Side-chain recognition between a minibinder and a clostridial amino acid-binding protein

A phenylalanine on a β-strand lay at the center of the site on the target, an amino acid-binding protein from Clostridia, with nonpolar neighbors beside it and charged side chains farther out. Variants of a 71-residue helical minibinder were ranked against this surface. All structures and binding effects were predicted by computation, and none was measured.

The target sequence was: MVKQIAVFLENQEGRLSDCCKVLKQADVNLNSLSIADTKEFGIVRLITDDSEKALAALQKAGFLSTLVELVAIEVPNTAGALADELIALSESGVNIEYMYSYAGKDGHANIGFKTTTPDKAIAVLQAAGAKVL

The starting binder sequence was: GPLTEREIEEIVEEVKRKFARIFRENPELVDILGAVLRVKAELERKGEDPEAYEKRFRALINFFEILKRAQ

Structure prediction before any mutation:
Amino acid sequence: MVKQIAVFLENQEGRLSDCCKVLKQADVNLNSLSIADTKEFGIVRLITDDSEKALAALQKAGFLSTLVELVAIEVPNTAGALADELIALSESGVNIEYMYSYAGKDGHANIGFKTTTPDKAIAVLQAAGAKVL
Amino acid sequence: GPLTEREIEEIVEEVKRKFARIFRENPELVDILGAVLRVKAELERKGEDPEAYEKRFRALINFFEILKRAQ
């Protein structure tokens, strides 16, 4: 399982910049940043090299934030490799609330996703030959 | 008294039903709401940091106001 930070941001000018400043001051490296945005608010999704340090800094600064556990797999960053894993996962009947890719080790990408059945997802992926992180 | 884990889960489910579209479109809100309620309950149980408790309470009120506007 990989730890994602979820941060609730009001859609106000400068709030994302403030969030980024907190992370910079905490000396935490970002492996992934994405935003699921709406008219009234956004959810920032972060994967970092030190999730506890990042979360503590964000909470101290007053951001509504938490850790979310994702199932994650490593795939070769080659044509078709990602598609093979997504097909296996899609055919499994596992509920996927959301998913996204982020940078992995040299020559690889990581796929993280949120599921209500993480143990089933891991078993399916391992049976399909995926490298589960 | 401070909320129990069972009461927190019941509140989260009630809020999910009330704001069903928003929570379906933004699934992390379940985790965020649960975490905020748990932190609030722990601060209330300890009674040691009333400023932190008040900040969490105000943040929760603002959170719901934003959800109502987003409906």

That phenylalanine, target Phe8, was met by Leu29 and Ile32 from helix 3 of the binder and by Phe63 and Ile66 from helix 4. Each step made one mutation in the best design so far, called the reference, and was compared with it.

Arg69→Pro in the binder was expected to lower affinity for the target. Near the end of helix 4, the arginine had rested against target Glu40 and formed a salt bridge with it, whereas the variant could not be placed reliably on the target. Proline lacks both a charge and the backbone NH used in helical hydrogen bonding, so it probably cost the ion pair and disturbed the helix end.

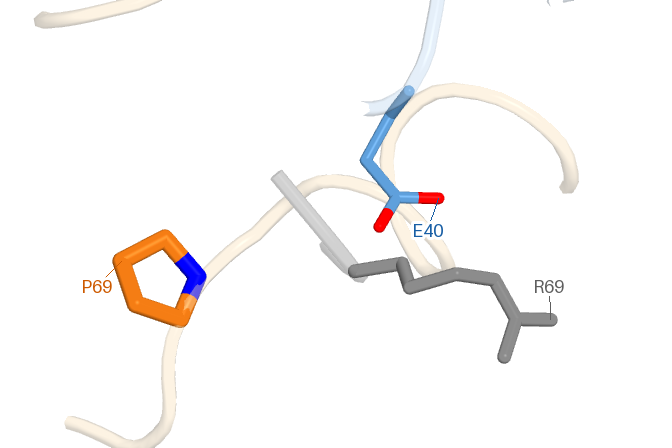
Arg69→Pro beside target Glu40, with the variant laid onto the reference pose, the old side chain gray, the new one orange and the target residue blue. Each close-up shows one of several predicted models, with close polar atoms joined by dashes; the text counts only contacts that most of the models share.

The complex with the binder bearing Ala35→Asn was predicted to be about as tight as with the reference. The alanine, in helix 3, lay against target Thr66. Asparagine kept that contact and added a hydrogen bond to the backbone of target Ser65, which may only have repaid the cost of taking the amide out of water. Alanine was retained.

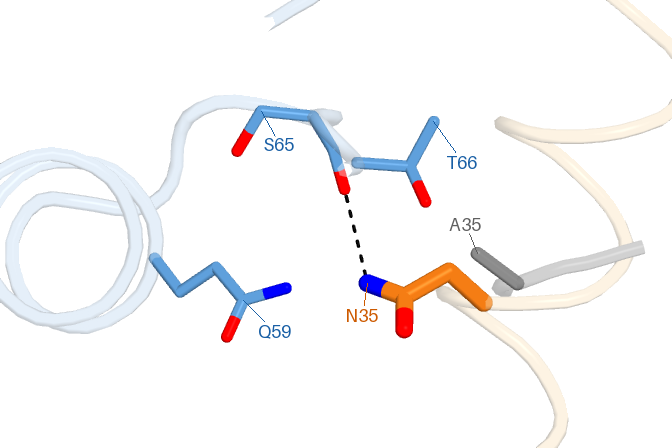
Ala35→Asn with target Gln59, Ser65 and Thr66.

Leu29→Phe seemed to diminish predicted affinity greatly. At the start of helix 3, the leucine had nestled among target Phe8, Phe41 and Ile43, and with phenylalanine no dependable binding geometry emerged. Both side chains are nonpolar, so the likely difficulty was shape: a broad, rigid ring in a space suited to a smaller, branched group.

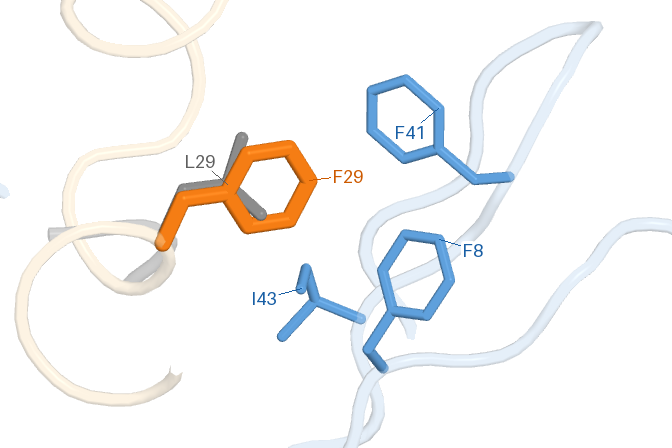
Leu29→Phe with target Phe8, Phe41 and Ile43.

Arg56→Ile, within helix 4 of the binder, strongly favored modelled binding, and the variant became the reference. Arginine had only grazed target Gln59, Phe63 and Leu64, while isoleucine settled against target Gly62. Nearby, binder Asp49 gained a salt bridge to target Lys60, and binder Ala52 and Lys55 came to rest on target Lys60 and Ala61, respectively. Farther away, binder Pro27, Glu28 and Asp31 lost their respective contacts with target Tyr98, Ala6 and Val68. Glycine leaves its backbone exposed, and covering it with a compact nonpolar group plausibly let this end of the binder draw closer.

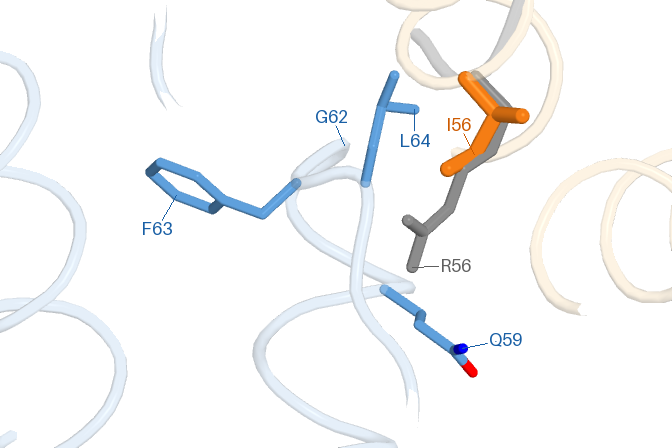
Arg56→Ile with target Gln59, Gly62, Phe63 and Leu64, the old binder laid onto the new pose.

The Ile66→Glu variant was predicted to bind the target far worse. From helix 4, isoleucine had touched target Phe8, Glu10, Glu40 and Phe41, but the variant's position on the target was uncertain. A carboxylate here would presumably lose its water against the aromatic rings while being repelled by the target's glutamates.

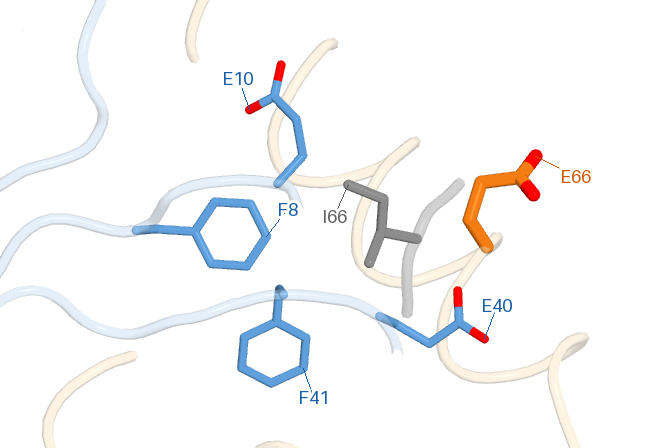
Ile66→Glu with target Phe8, Glu10, Glu40 and Phe41, the variant laid onto the reference pose.

Phe57→Arg in the binder was expected to raise affinity, and it was carried forward with Ile56. Neither side chain at this helix 4 position made a persistent contact with the target, so the contacts did not explain the gain. Arginine suits helices and solvent exposure, and an effect on the binder's own fold was one possibility.

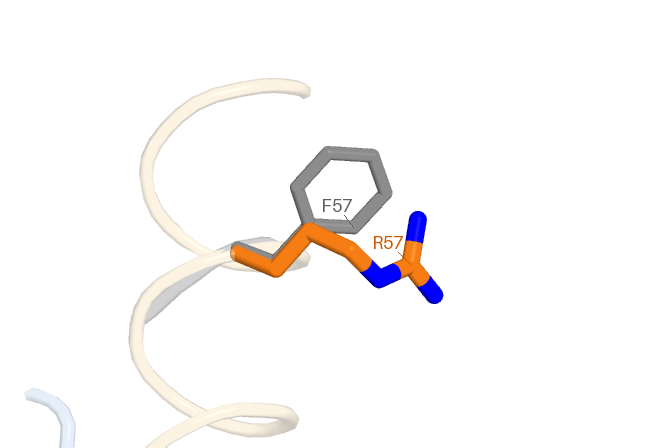
Phe57→Arg, with no target residue near enough to be drawn.

With Ala59→Gly, the modelled complex was likely no different in strength from that of the reference. The alanine's methyl group, on helix 4, had leaned on target Leu64, which glycine scarcely reached. That small contact apparently contributed little, although its removal brought no advantage and alanine stayed.

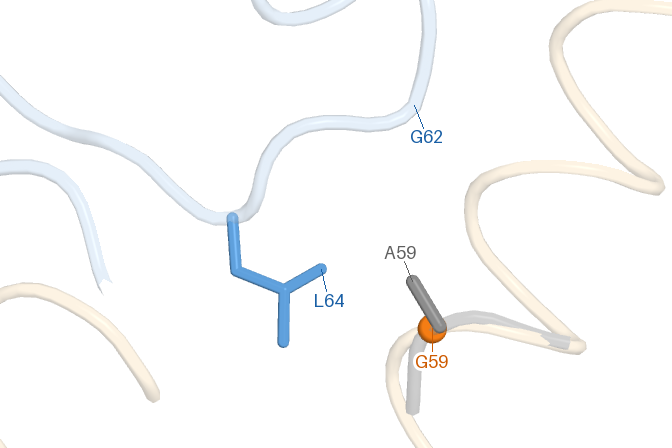
Ala59→Gly with target Gly62 and Leu64.

Phe64→Tyr seemed to leave computed affinity intact. Neither ring at this position in binder helix 4 engaged the target consistently, so the added hydroxyl presumably had nothing at the interface to bond with or obstruct. The reference was unchanged.

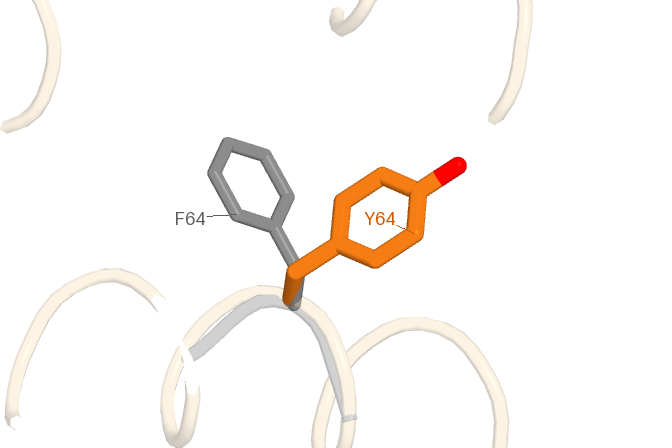
Phe64→Tyr, with no target residue within drawing distance.

Ala35→His, in helix 3, had a roughly neutral influence on predicted binding and was not adopted. Histidine lay against target Thr66 as alanine had. Elsewhere, binder Pro27 gained a contact with target Glu97, and binder Ala52 lost its contact with target Lys60. Together with the asparagine result, this suggested a position that had room for larger polar groups but offered little reward for them.

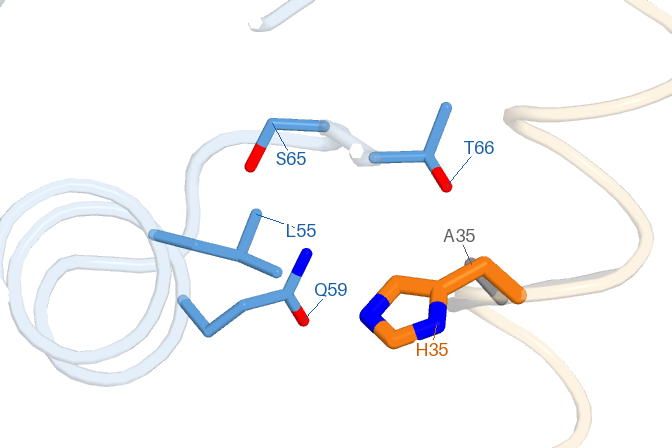
Ala35→His with target Leu55, Gln59, Ser65 and Thr66.

The Ala59→Phe variant was computed to bind much worse. The ring still met target Leu64, but binder Asp49, Ala52 and Lys55 lost their hold on target Lys60 and Ala61. Renewed contacts of binder Pro27 with target Tyr98 and binder Asp31 with target Val68 did not compensate. Since glycine had been tolerated, excess bulk was the likely cause, wedging the start of helix 4 away from the target.

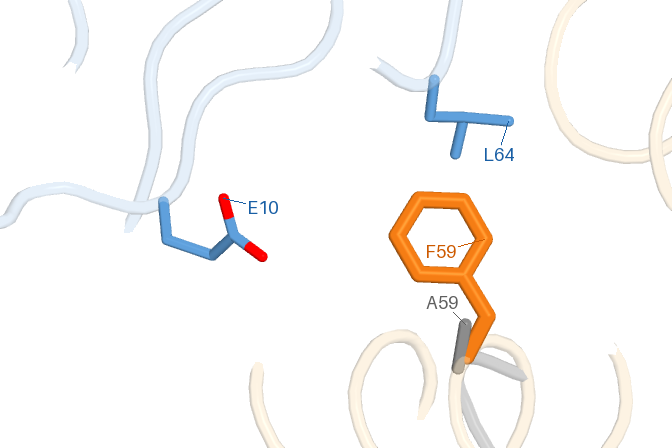
Ala59→Phe with target Glu10 and Leu64, the old binder laid onto the new pose.

Ile56→Val in the binder was expected to lower affinity. In the current reference, the isoleucine pressed against target Gln59 and Gly62, whereas valine, one carbon smaller, only brushed them. With both the long, charged arginine and the short valine inferior, the position appeared to need nonpolar character combined with enough reach.

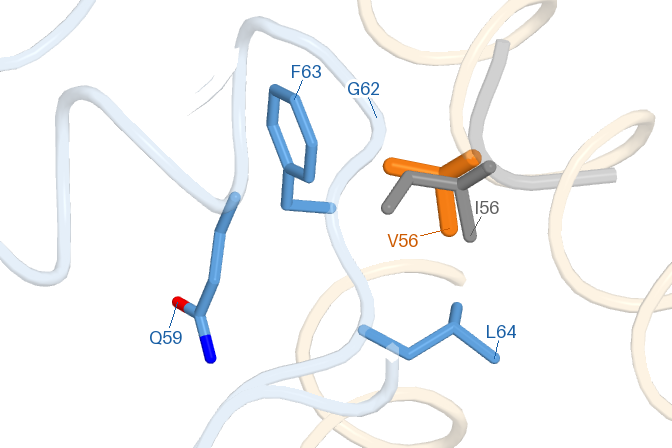
Ile56→Val with target Gln59, Gly62, Phe63 and Leu64.

The complex with the binder bearing Leu60→Lys was predicted to be far looser than with the reference. Both helix 4 side chains made only glancing contact with target Leu64, but the salt bridge from binder Asp49 to target Lys60 disappeared. The direct contacts did not account for so large an effect. Leucine may have supported the binder's own helix packing, in a sheltered place where a charge would be costly.

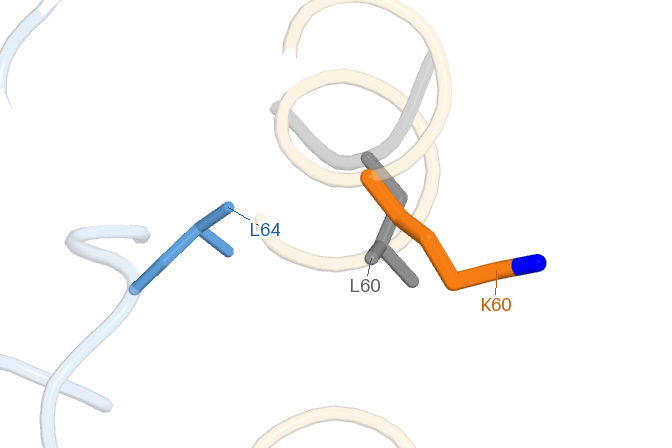
Leu60→Lys with target Leu64.

Phe63→Val in the binder seemed to diminish modelled affinity sharply. Valine still touched target Phe8 and Leu64 from helix 4, so a change of partners was not the explanation. More probably, the smaller side chain covered them less fully and gave up ring-to-ring packing, and valine's weaker preference for helices may have added to the cost.

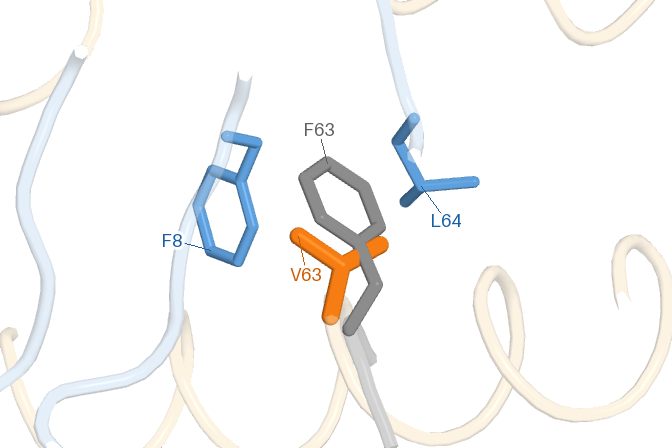
Binder Phe63→Val with target Phe8 and Leu64.

Glu28→Asp, in the binder loop before helix 3, favored predicted binding and joined the reference. Glutamate had formed a salt bridge with target Arg45, hydrogen-bonded to target Gln4 and Tyr98, and lain against target Ile43 and Tyr98. Aspartate gave up Gln4 and Ile43, kept the Arg45 and Tyr98 interactions, and added a contact with target Ala6 and a salt bridge to target Lys114. Binder Asp31 also paired with Lys114, and binder Pro27 closed onto target Glu97 and Tyr98. The same charge on a shorter side chain apparently seated the loop more snugly against this basic patch.

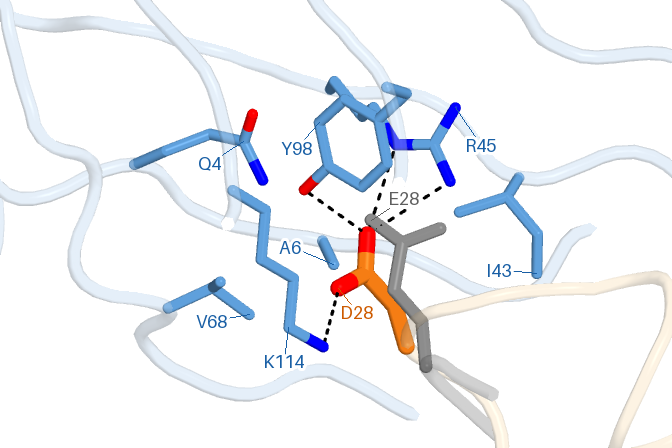
Glu28→Asp with target Gln4, Ala6, Ile43, Arg45, Val68, Tyr98 and Lys114.

The Asp31→Thr variant was predicted to bind far worse. The aspartate, in helix 3, had formed a salt bridge with target Lys114, and without it no trustworthy arrangement of the complex was obtained. Neutral threonine could not replace that ion pair, and its β-branching may also have strained the helix.

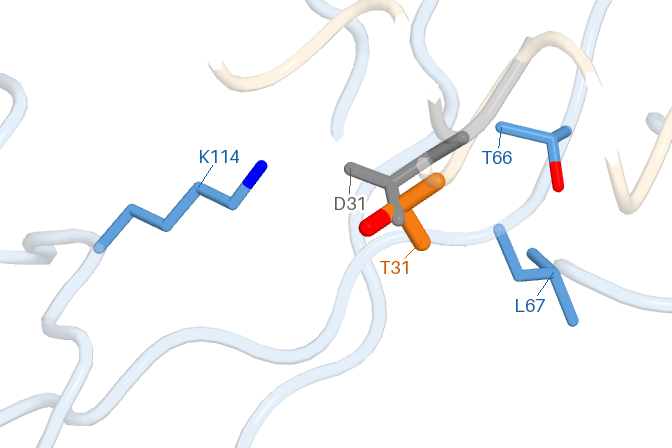
Asp31→Thr with target Thr66, Leu67 and Lys114, the variant laid onto the reference pose.

Asp28→Met in the binder was expected to lower affinity greatly. Methionine spread across target Ile43, Arg45, Tyr98 and Tyr100, but lacked the aspartate's salt bridges to Arg45 and Lys114 and its hydrogen bond to Tyr98. Binder Asp31 picked up a hydrogen bond to that tyrosine, while binder Pro27 parted from target Glu97. Since either acid had served at this loop position, nonpolar contact appeared to be a poor substitute for complementary charge.

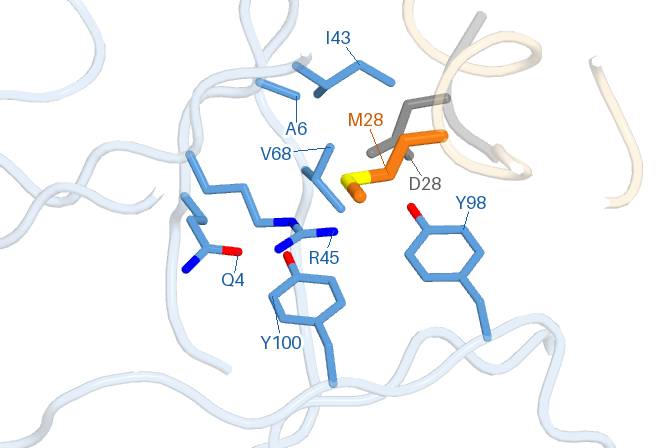
Asp28→Met with target Gln4, Ala6, Ile43, Arg45, Val68, Tyr98 and Tyr100.

The best design of the series carried Glu28→Asp + Arg56→Ile + Phe57→Arg. It was predicted to bind far better than the starting binder, and its interface was modelled with confidence.

Its sequence was: GPLTEREIEEIVEEVKRKFARIFRENPDLVDILGAVLRVKAELERKGEDPEAYEKIRRALINFFEILKRAQ

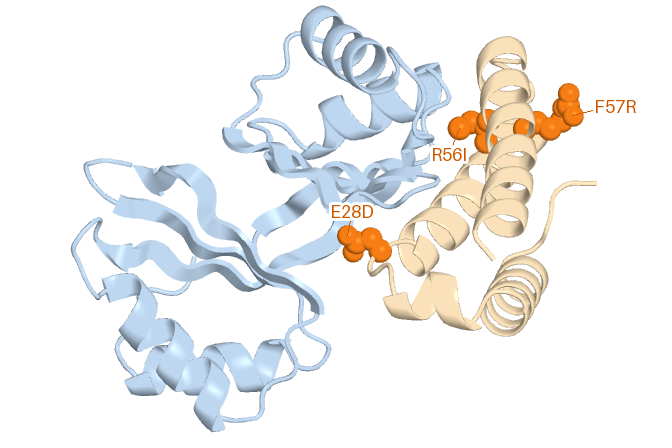
The whole final complex, with the target pale blue, the binder pale orange and the side chains of Glu28→Asp + Arg56→Ile + Phe57→Arg as orange spheres.

The predictions favored a closely fitted nonpolar center, with binder Leu29, Phe63 and Ile66 covering the target surface around Phe8, Phe41 and Leu64, alongside the untested Ile32. Around it they favored complementary charges: aspartates at binder positions 28 and 31 facing the patch formed by target Arg45 and Lys114, and Arg69 facing target Glu40, although that arginine was compared only with proline. At binder position 56, isoleucine served best against target Gly62, while position 59 needed to stay small. Leu60 and Arg57 were preferred despite little or no direct contact, and binder positions 35 and 64 accepted the mutations tried.

The changes to avoid, according to the predictions, were added bulk at binder positions 29 and 59, smaller nonpolar side chains at 56 and 63, charged replacements at 56, 60 and 66, loss of the acids at 28 and 31, and proline at 69.